Redesigning a minibinder against a Haloarchaeobius HTH domain-containing protein

Our target was an HTH domain-containing protein from Haloarchaeobius.

Target sequence: MTGEFPTGTRLELWLRPSCEWMCRHEKGLVECTKGLADAGVVDEVQVEQWGKYAPIDPADASTESERKASERLAEYREWARDADVELHAFSRTAVLTRGGDPVTMQVLPLVALASYDADGELLWVVPHGQGSAAVSVTERLDELEALASEDRVLVAD

Starting binder sequence: SYLMTKEEAEKIGYELYDKLKNGDLSKEERDRLLEELEVAAEFLEQNPGDSVEIDAQIEELREKFRQ

Predicted starting complex, target first:
């Protein structure tokens, strides 16, 4: 059971470029996500890219891109704690050497989708899990598309 | 628009594992294919799939290619 979720007004789609077949998949995700704005399901879609790693502590970031990613991760973790969900796609870490010192890095997921309300508050992020249930980016996009279709059917009546 | 399925990612993972285990690869080719296999595992993890076998395969190959 997928449960209910707020639709929000702005979607933020994060992508980690990697290999050819994954980049094709990600292009498909961009098209589906922007299609939600075109259909009026949300007001805005923002597409972002991140690398493979970002430091757990934003203060250890060496680029603005890393800092932005680290700050989003902190925001997502706070939301997950409050929502009592698990961020399985954000569970891998690695230790990289920077200037001779070990730094703990988060392995960033291939894709993530976040929703915000009009006040800029984070409403949810996928992928996430709760017990044995899980919601992927693709599944959440399907759910959002289905809500638009339900609204159209109700209006036609 | 095209979206990768779990079954397609599983097939890609199997083919990559087979090439890595049985192929006569340069270090550069091996590193590239191993990284691609990791992407397949991450995809399956993110799409409520069973990535446990692929994770074990990756660890096996990393041990084989150590040094």
């Amino acid at each position: 059971m997928t449960g209910e979720f707020p639709t929000g007004t702005r979607l933020e789609l994060w992508l980690r470029p990697s290999c050819e077949w994954m980049c094709r998949h990600e292009k498909g995700l961009v098209e589906c996500t922007k299609g939600l704005a075109d259909a009026g399901v949300v007001d805005e879609v923002q597409v972002e890219q991140w690398g493979k790693y970002a430091p757990i502590d934003p203060a250890d970031a060496s680029t603005e891109s890393e800092r932005k990613a680290s700050e989003r991760l902190a925001e997502y973790r706070e939301w997950a704690r409050d929502a009592d969900v698990e961020l399985h796609a954000f569970s891998r870490t690695a230790v990289l050497t920077r200037g001779g010192d070990p730094v703990t890095m988060q392995v960033l997921p291939l894709v993530a989708l976040a929703s915000y309300d009009a006040d800029g508050e984070l409403l949810w992020v996928v992928p996430h899990g709760q017990g044995s249930a899980a919601v992927s980016v693709t599944e959440r996009l399907d759910e959002l598309e289905a809500l638009a279709s339900e609204d159209r059917v109700l209006v036609a009546d | 628009s095209y979206l990768m399925t779990k079954e397609e990612a599983e097939k890609i993972g199997y083919e990559l594992y087979d090439k890595l285990k049985n192929g006569d690869l340069s270090k550069e080719e091996r590193d590239r294919l191993l990284e691609e296999l990791e992407v397949a595992a991450e995809f399956l993890e993110q799409n409520p799939g069973d990535s446990v076998e692929i994770d074990a395969q990756i660890e096996e190959l990393r041990e084989k290619f150590r040094q």

Every structure and binding outcome here came from computation rather than experiment.

We began with Glu36Val and Phe43Met, both in the binder's second helix. Glu36 had touched the target's Cys19 and hydrogen-bonded to its Trp21, while Phe43 lay against its Met22 and His25. Introducing these replacements sharply decreased predicted affinity. No reliable pose emerged, so we could not tell which did the damage.

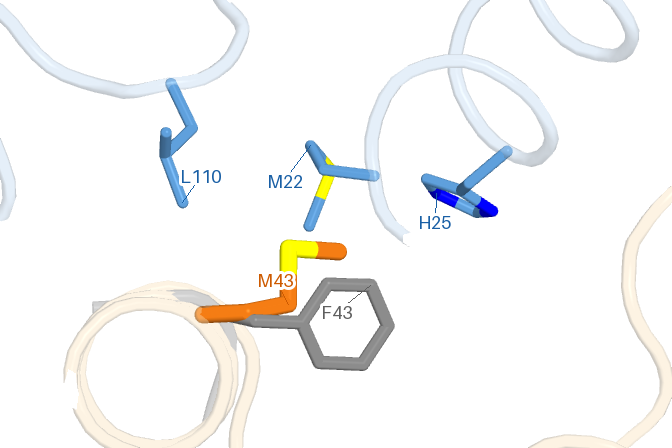
Phe43Met near the target's Met22, His25 and Leu110, with the old side chain gray, the new one orange and target residues blue. Only one of the repeated predictions is pictured each time, with dashes for its possible hydrogen bonds; some don't hold up in repeat predictions, and the text doesn't count them.

Next came Met4Tyr in the binder's opening loop, Ile12Arg in its first helix, and Glu36Phe. All three original residues touched the target's Trp21. The modelled interaction suffered badly. The binder shifted, leaving Tyr4 and Arg12 near the target's Glu20, though Phe36 still met Trp21. Disturbing so much of that large ring's cover may have unseated the binder.

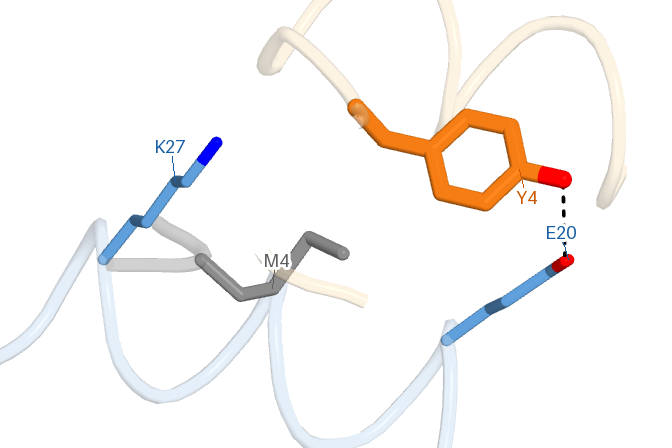
Met4Tyr near the target's Glu20 and Lys27, with the old binder laid onto the new pose.

We then tried Leu3Phe and Glu42Tyr. The loop residue Leu3 rested on the target's His25, Gly28 and Leu29; Glu42, in the second helix, formed a salt bridge with its Arg16. Affinity was estimated to be far lower than the working design's. The pose moved, Phe3 lost steady contact, and Tyr42 hydrogen-bonded to the target's His25. That bond apparently could not repay the lost charge pair and loop contacts.

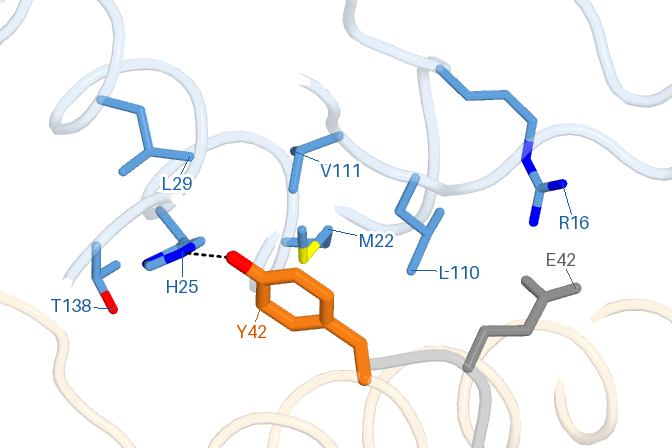
Glu42Tyr among the target's Arg16, Met22, His25 and Leu110.

The following step combined Tyr2Val, Ala40Pro and Phe43Met. Tyr2 touched the target's Arg24, and Ala40, a helical neighbour of Phe43, touched its Trp21. In the prediction, this variant bound far less tightly and had no dependable pose. Proline, lacking a backbone hydrogen to donate, may have disrupted the helix.

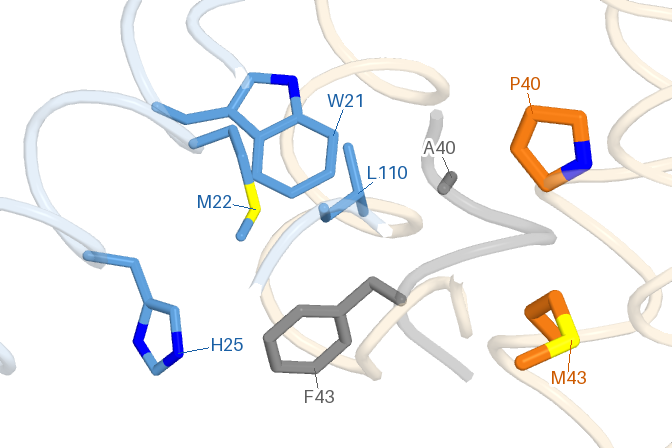
Phe43Met and Ala40Pro near the target's Trp21, Met22 and His25, with the variant laid onto the earlier pose.

Leu3Phe returned with Asp31Glu and Asp55Glu. Asp31, in the second helix, had no steady partner, while Asp55, in the third, paired with the target's Arg92. So, this variant versus the working design: it was predicted to bind more weakly. Phe3 left the target's His25 and reached its Cys32, Thr138 and Leu141. Binder positions 45 and 55 both lost their salt bridges to Arg92, which may have contributed.

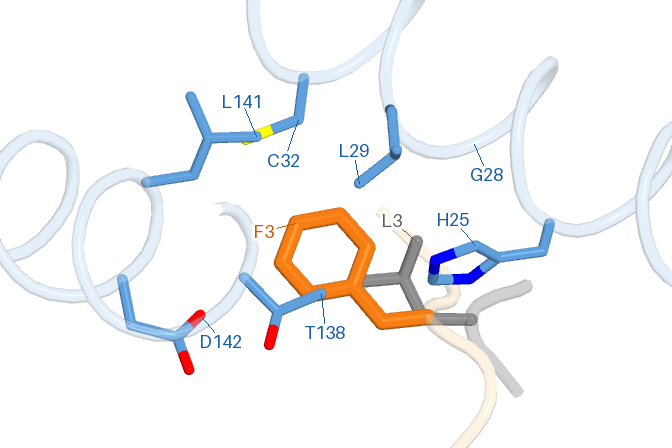
Leu3Phe among the target's His25, Gly28, Leu29, Cys32 and Thr138.

Then came Ser1Arg and Ile12Val. The binder's terminal Ser1 touched the target's Glu31, and Ile12 its Trp21. Introducing them left predicted affinity about unchanged. Arg1 found a salt bridge with the target's Glu145, perhaps worth little at a mobile chain end, and the smaller Val12 still reached Trp21.

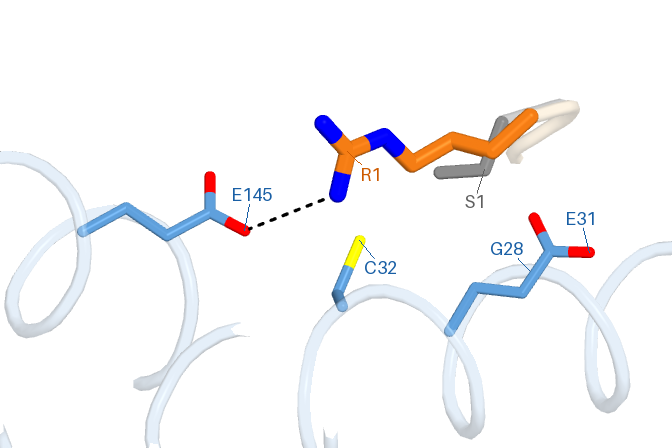
Ser1Arg near the target's Glu31, Cys32 and Glu145.

We next tested Glu36Trp and Glu38Asp in the second helix. Glu36 hydrogen-bonded to the target's Trp21, and Glu38 paired with its Lys52. The computed interaction suffered greatly, and no trustworthy pose was found. Losing Glu36's hydrogen bond was a plausible cause, though the shorter Asp38 could have mattered too.

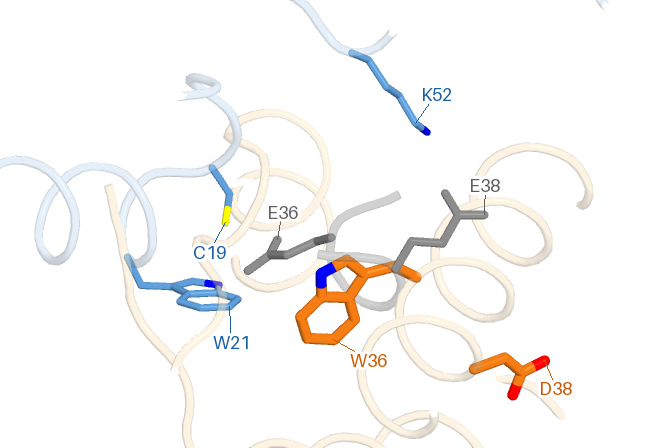
Glu36Trp and Glu38Asp near the target's Cys19, Trp21 and Lys52, with the variant laid onto the earlier pose.

Glu45Gln and Gln46Glu moved a charge one place along that helix. Glu45 paired with the target's Arg92; Gln46 lay against its Ala89, Pro109, Leu110 and Pro127, hydrogen-bonding to the backbone of Leu110 and Val111. Estimated affinity was higher, and this became the working design. Gln45 only grazed Arg92, while Glu46 kept all its predecessor's contacts. A carboxylate may accept backbone hydrogen bonds more strongly, but the contacts alone did not explain the gain.

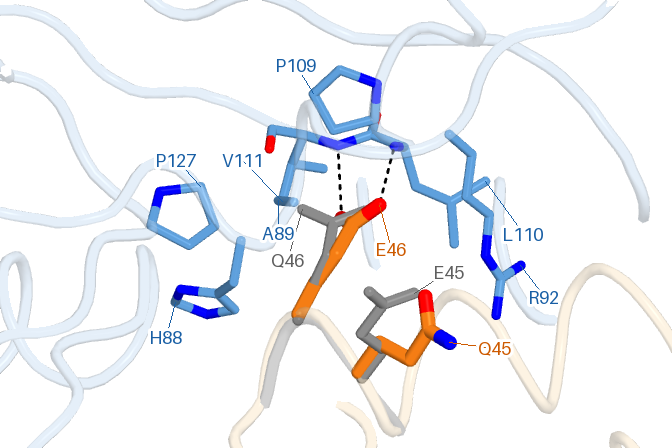
Gln46Glu and Glu45Gln near the target's Arg92, Pro109, Leu110 and Val111.

On that background we made Leu3Phe and Glu46Gln, altering the loop's contact with the target's His25 and the helix's bonds to the target backbone. The models suggested this variant might well bind less tightly. Phe3 again left His25, and Gln46 lost both hydrogen bonds. Either loss could have been responsible.

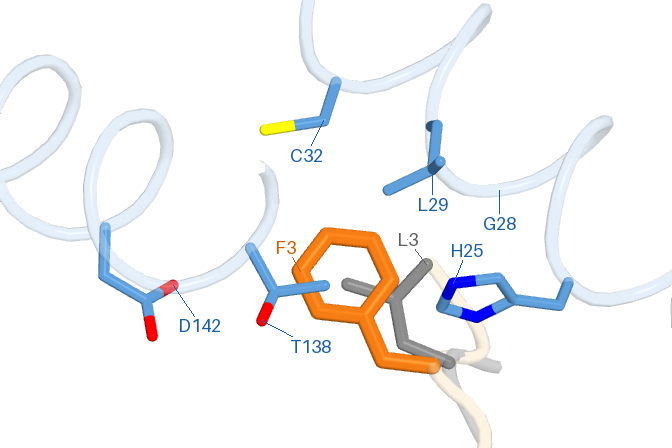
Leu3Phe beside the target's His25, Gly28, Leu29 and Cys32.

Next were Val39Ile, Pro48Gly and Gln57Met. Val39, in the second helix, nestled among the target's Ser18, Cys19, Trp21, Met22 and Leu110. Pro48, in a loop, only brushed the target, and Gln57, in the third helix, had no steady contact. Set against the working design, the variant was predicted to bind tighter, so we carried all three forward. Ile39 kept the same neighbours, the binder's Phe43 now also reached Trp21, and neither Gly48 nor Met57 made steady contact. Isoleucine's extra carbon may have filled this largely nonpolar site better, though it was never tested alone.

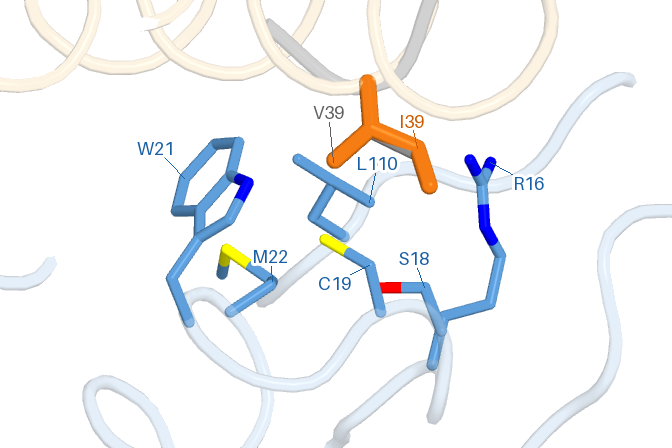
Val39Ile among the target's Ser18, Cys19, Trp21, Met22 and Leu110.

We went on to Met4Tyr, Glu42Asp and Phe43Leu. Met4 and Phe43 both touched the target's Trp21 and His25, and Glu42 by now bridged its Arg16 and Arg92. Introducing the three decreased predicted affinity. Tyr4 kept the loop's contacts and Asp42 both salt bridges, but Leu43 reached only the target's Met22. The missing aromatic ring seemed the likeliest cost.

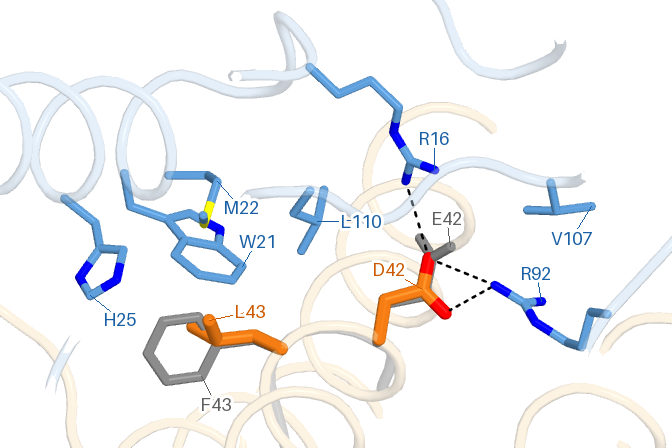
Glu42Asp and Phe43Leu near the target's Arg16, Trp21, Met22, His25 and Arg92.

Leu3Ile, Glu36Arg and Phe43Met followed. Leu3 lay against the target's His25, Gly28 and Leu29, while Glu36 and Phe43 both met its Trp21. The predicted interaction suffered. Ile3 preserved its contacts, but Arg36 touched Trp21 without a hydrogen bond, and Met43 no longer reached it. A looser hold on that tryptophan was a likely reason.

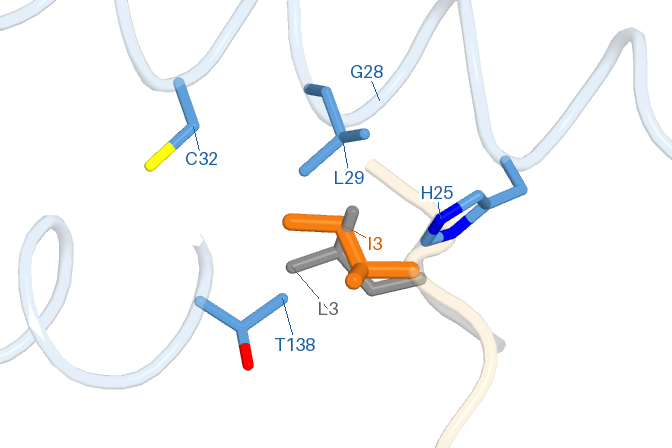
Leu3Ile beside the target's His25, Gly28 and Leu29.

Another step brought Ser1Ile, Met4Lys and Asn47Tyr. Ser1 touched the target's Glu31, Met4 held its Trp21 and His25, and Asn47, ending the second helix, grazed its Ser136 and Thr138. Affinity was estimated to be far below the working design's. Ile1 met the target's Gly28 and Cys32, and Tyr47 hydrogen-bonded to His25 and Thr138, but Lys4 lost all of Met4's contacts. A charged side chain probably suited that ring-lined site poorly.

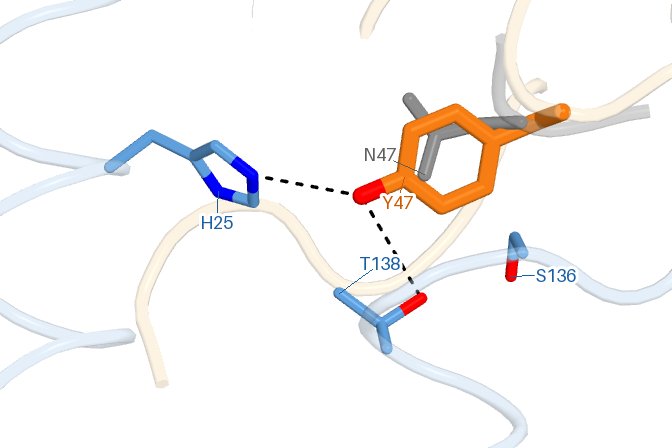
Asn47Tyr near the target's His25, Ser136 and Thr138.

We then combined Glu36Arg, Phe43Leu and Glu46Ile. The first two positions contacted the target's Trp21, and Glu46 bonded to the backbone of its Leu110 and Val111. This variant was expected to bind much less tightly. The hydrogen bonds from positions 36 and 46 vanished, Leu43 missed Trp21, and the opening loop lost contacts with the target's His25. Isoleucine's side chain cannot hydrogen-bond, which probably compounded the losses around Trp21.

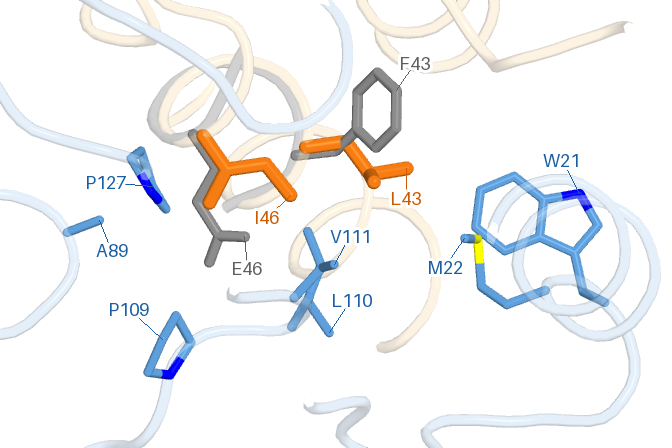
Glu46Ile and Phe43Leu near the target's Trp21, Met22, Leu110 and Val111.

Gln45Glu and Glu46Gln reversed our earlier charge swap. Gln45 skimmed the target's His88 and Arg92, and Glu46 held its two backbone bonds. So, variant versus working design: they were predicted to bind about the same, and we kept the working design. Glu45 formed no salt bridge, and Gln46 retained the bond to the target's Leu110. The swap's benefit apparently depended on the surrounding sequence.

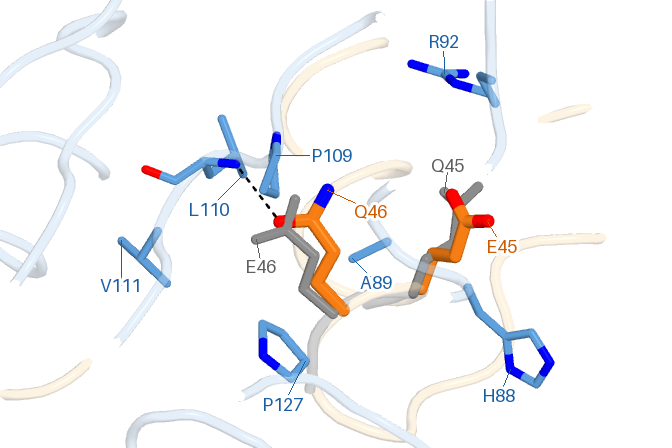
Glu46Gln and Gln45Glu near the target's His88, Arg92, Leu110 and Val111.

Next we made Tyr2Asn, Glu38Ser and Glu42Phe. Tyr2 and Glu38 by now only brushed the target, while Glu42 paired with its Arg16 and Arg92. Introducing these greatly decreased predicted affinity, leaving no credible pose. Removing the acid between two arginines was the natural suspect.

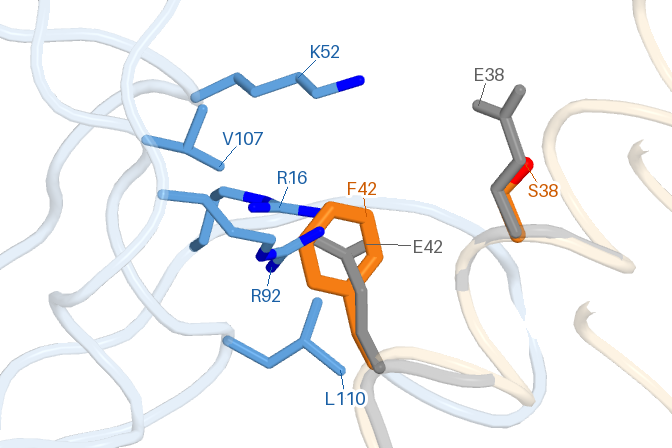
Glu42Phe and Glu38Ser near the target's Arg16, Lys52 and Arg92, with the variant laid onto the earlier pose.

Ile12Met and Glu36Lys changed two partners of the target's Trp21, one nonpolar and one hydrogen-bonded. The modelled interaction suffered. Met12 still touched the ring, but Lys36 made no steady contact. Lysine cannot accept a hydrogen bond from the indole nitrogen, which may explain the decline.

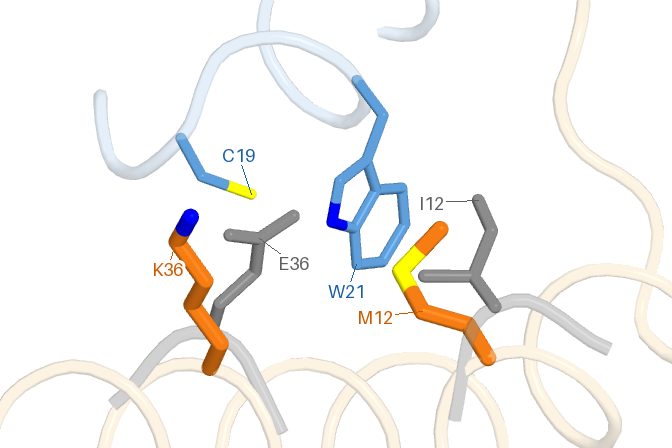
Glu36Lys and Ile12Met near the target's Cys19 and Trp21.

We also tried Glu42Met, Phe43Tyr and Glu46Gln, at the positions holding the target's two arginines, its Trp21 patch and its backbone, respectively. Estimated affinity was lower than the working design's. Met42 touched the target's Arg16 without any salt bridge, Tyr43 missed Trp21, and Gln46 kept only the bond to Leu110. Since glutamine had been tolerated before, positions 42 and 43 were the likelier causes.

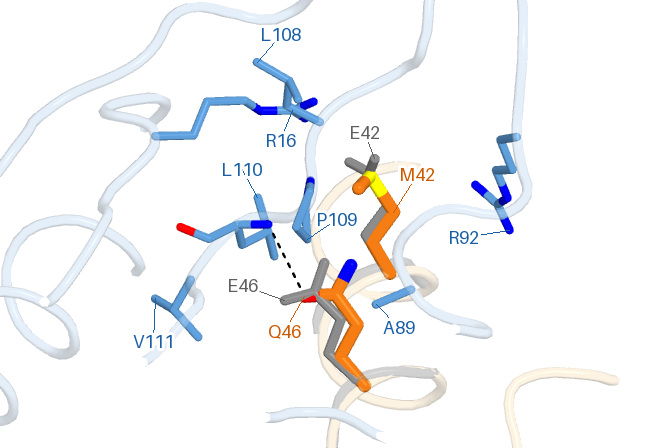
Glu46Gln and Glu42Met near the target's Arg16, Arg92, Leu110 and Val111.

The best design overall carried Val39Ile, Glu45Gln, Gln46Glu, Pro48Gly and Gln57Met. It was predicted to bind far better than the starting design, with a confidently modelled interface.

Final binder sequence: SYLMTKEEAEKIGYELYDKLKNGDLSKEERDRLLEELEIAAEFLQENGGDSVEIDAMIEELREKFRQ

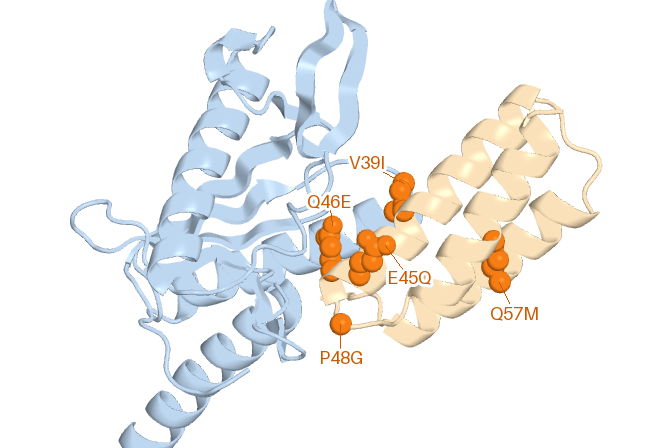
The final complex, with the target pale blue, the binder pale orange and side chains that differ from the start as orange spheres.

So what did this target want? The predictions favored nonpolar cover around its Trp21, Met22 and His25, supplied by the binder's Leu3, Met4, Ile39, Ala40 and Phe43, with isoleucine or valine at position 12. They also favored three polar anchors: glutamate at 36 to hydrogen-bond with the target's Trp21, an acid at 42 for its Arg16 and Arg92, and glutamate or glutamine at 46 for the backbone around its Leu110.

They disfavored designs with positive charges at binder positions 4, 12 or 36, phenylalanine at 3, proline at 40, an uncharged residue at 42, or any tested substitute for Phe43. Since replacements always came in groups, these preferences remained inferences, but in the models, new contacts at the edges never made up for losing the central ones.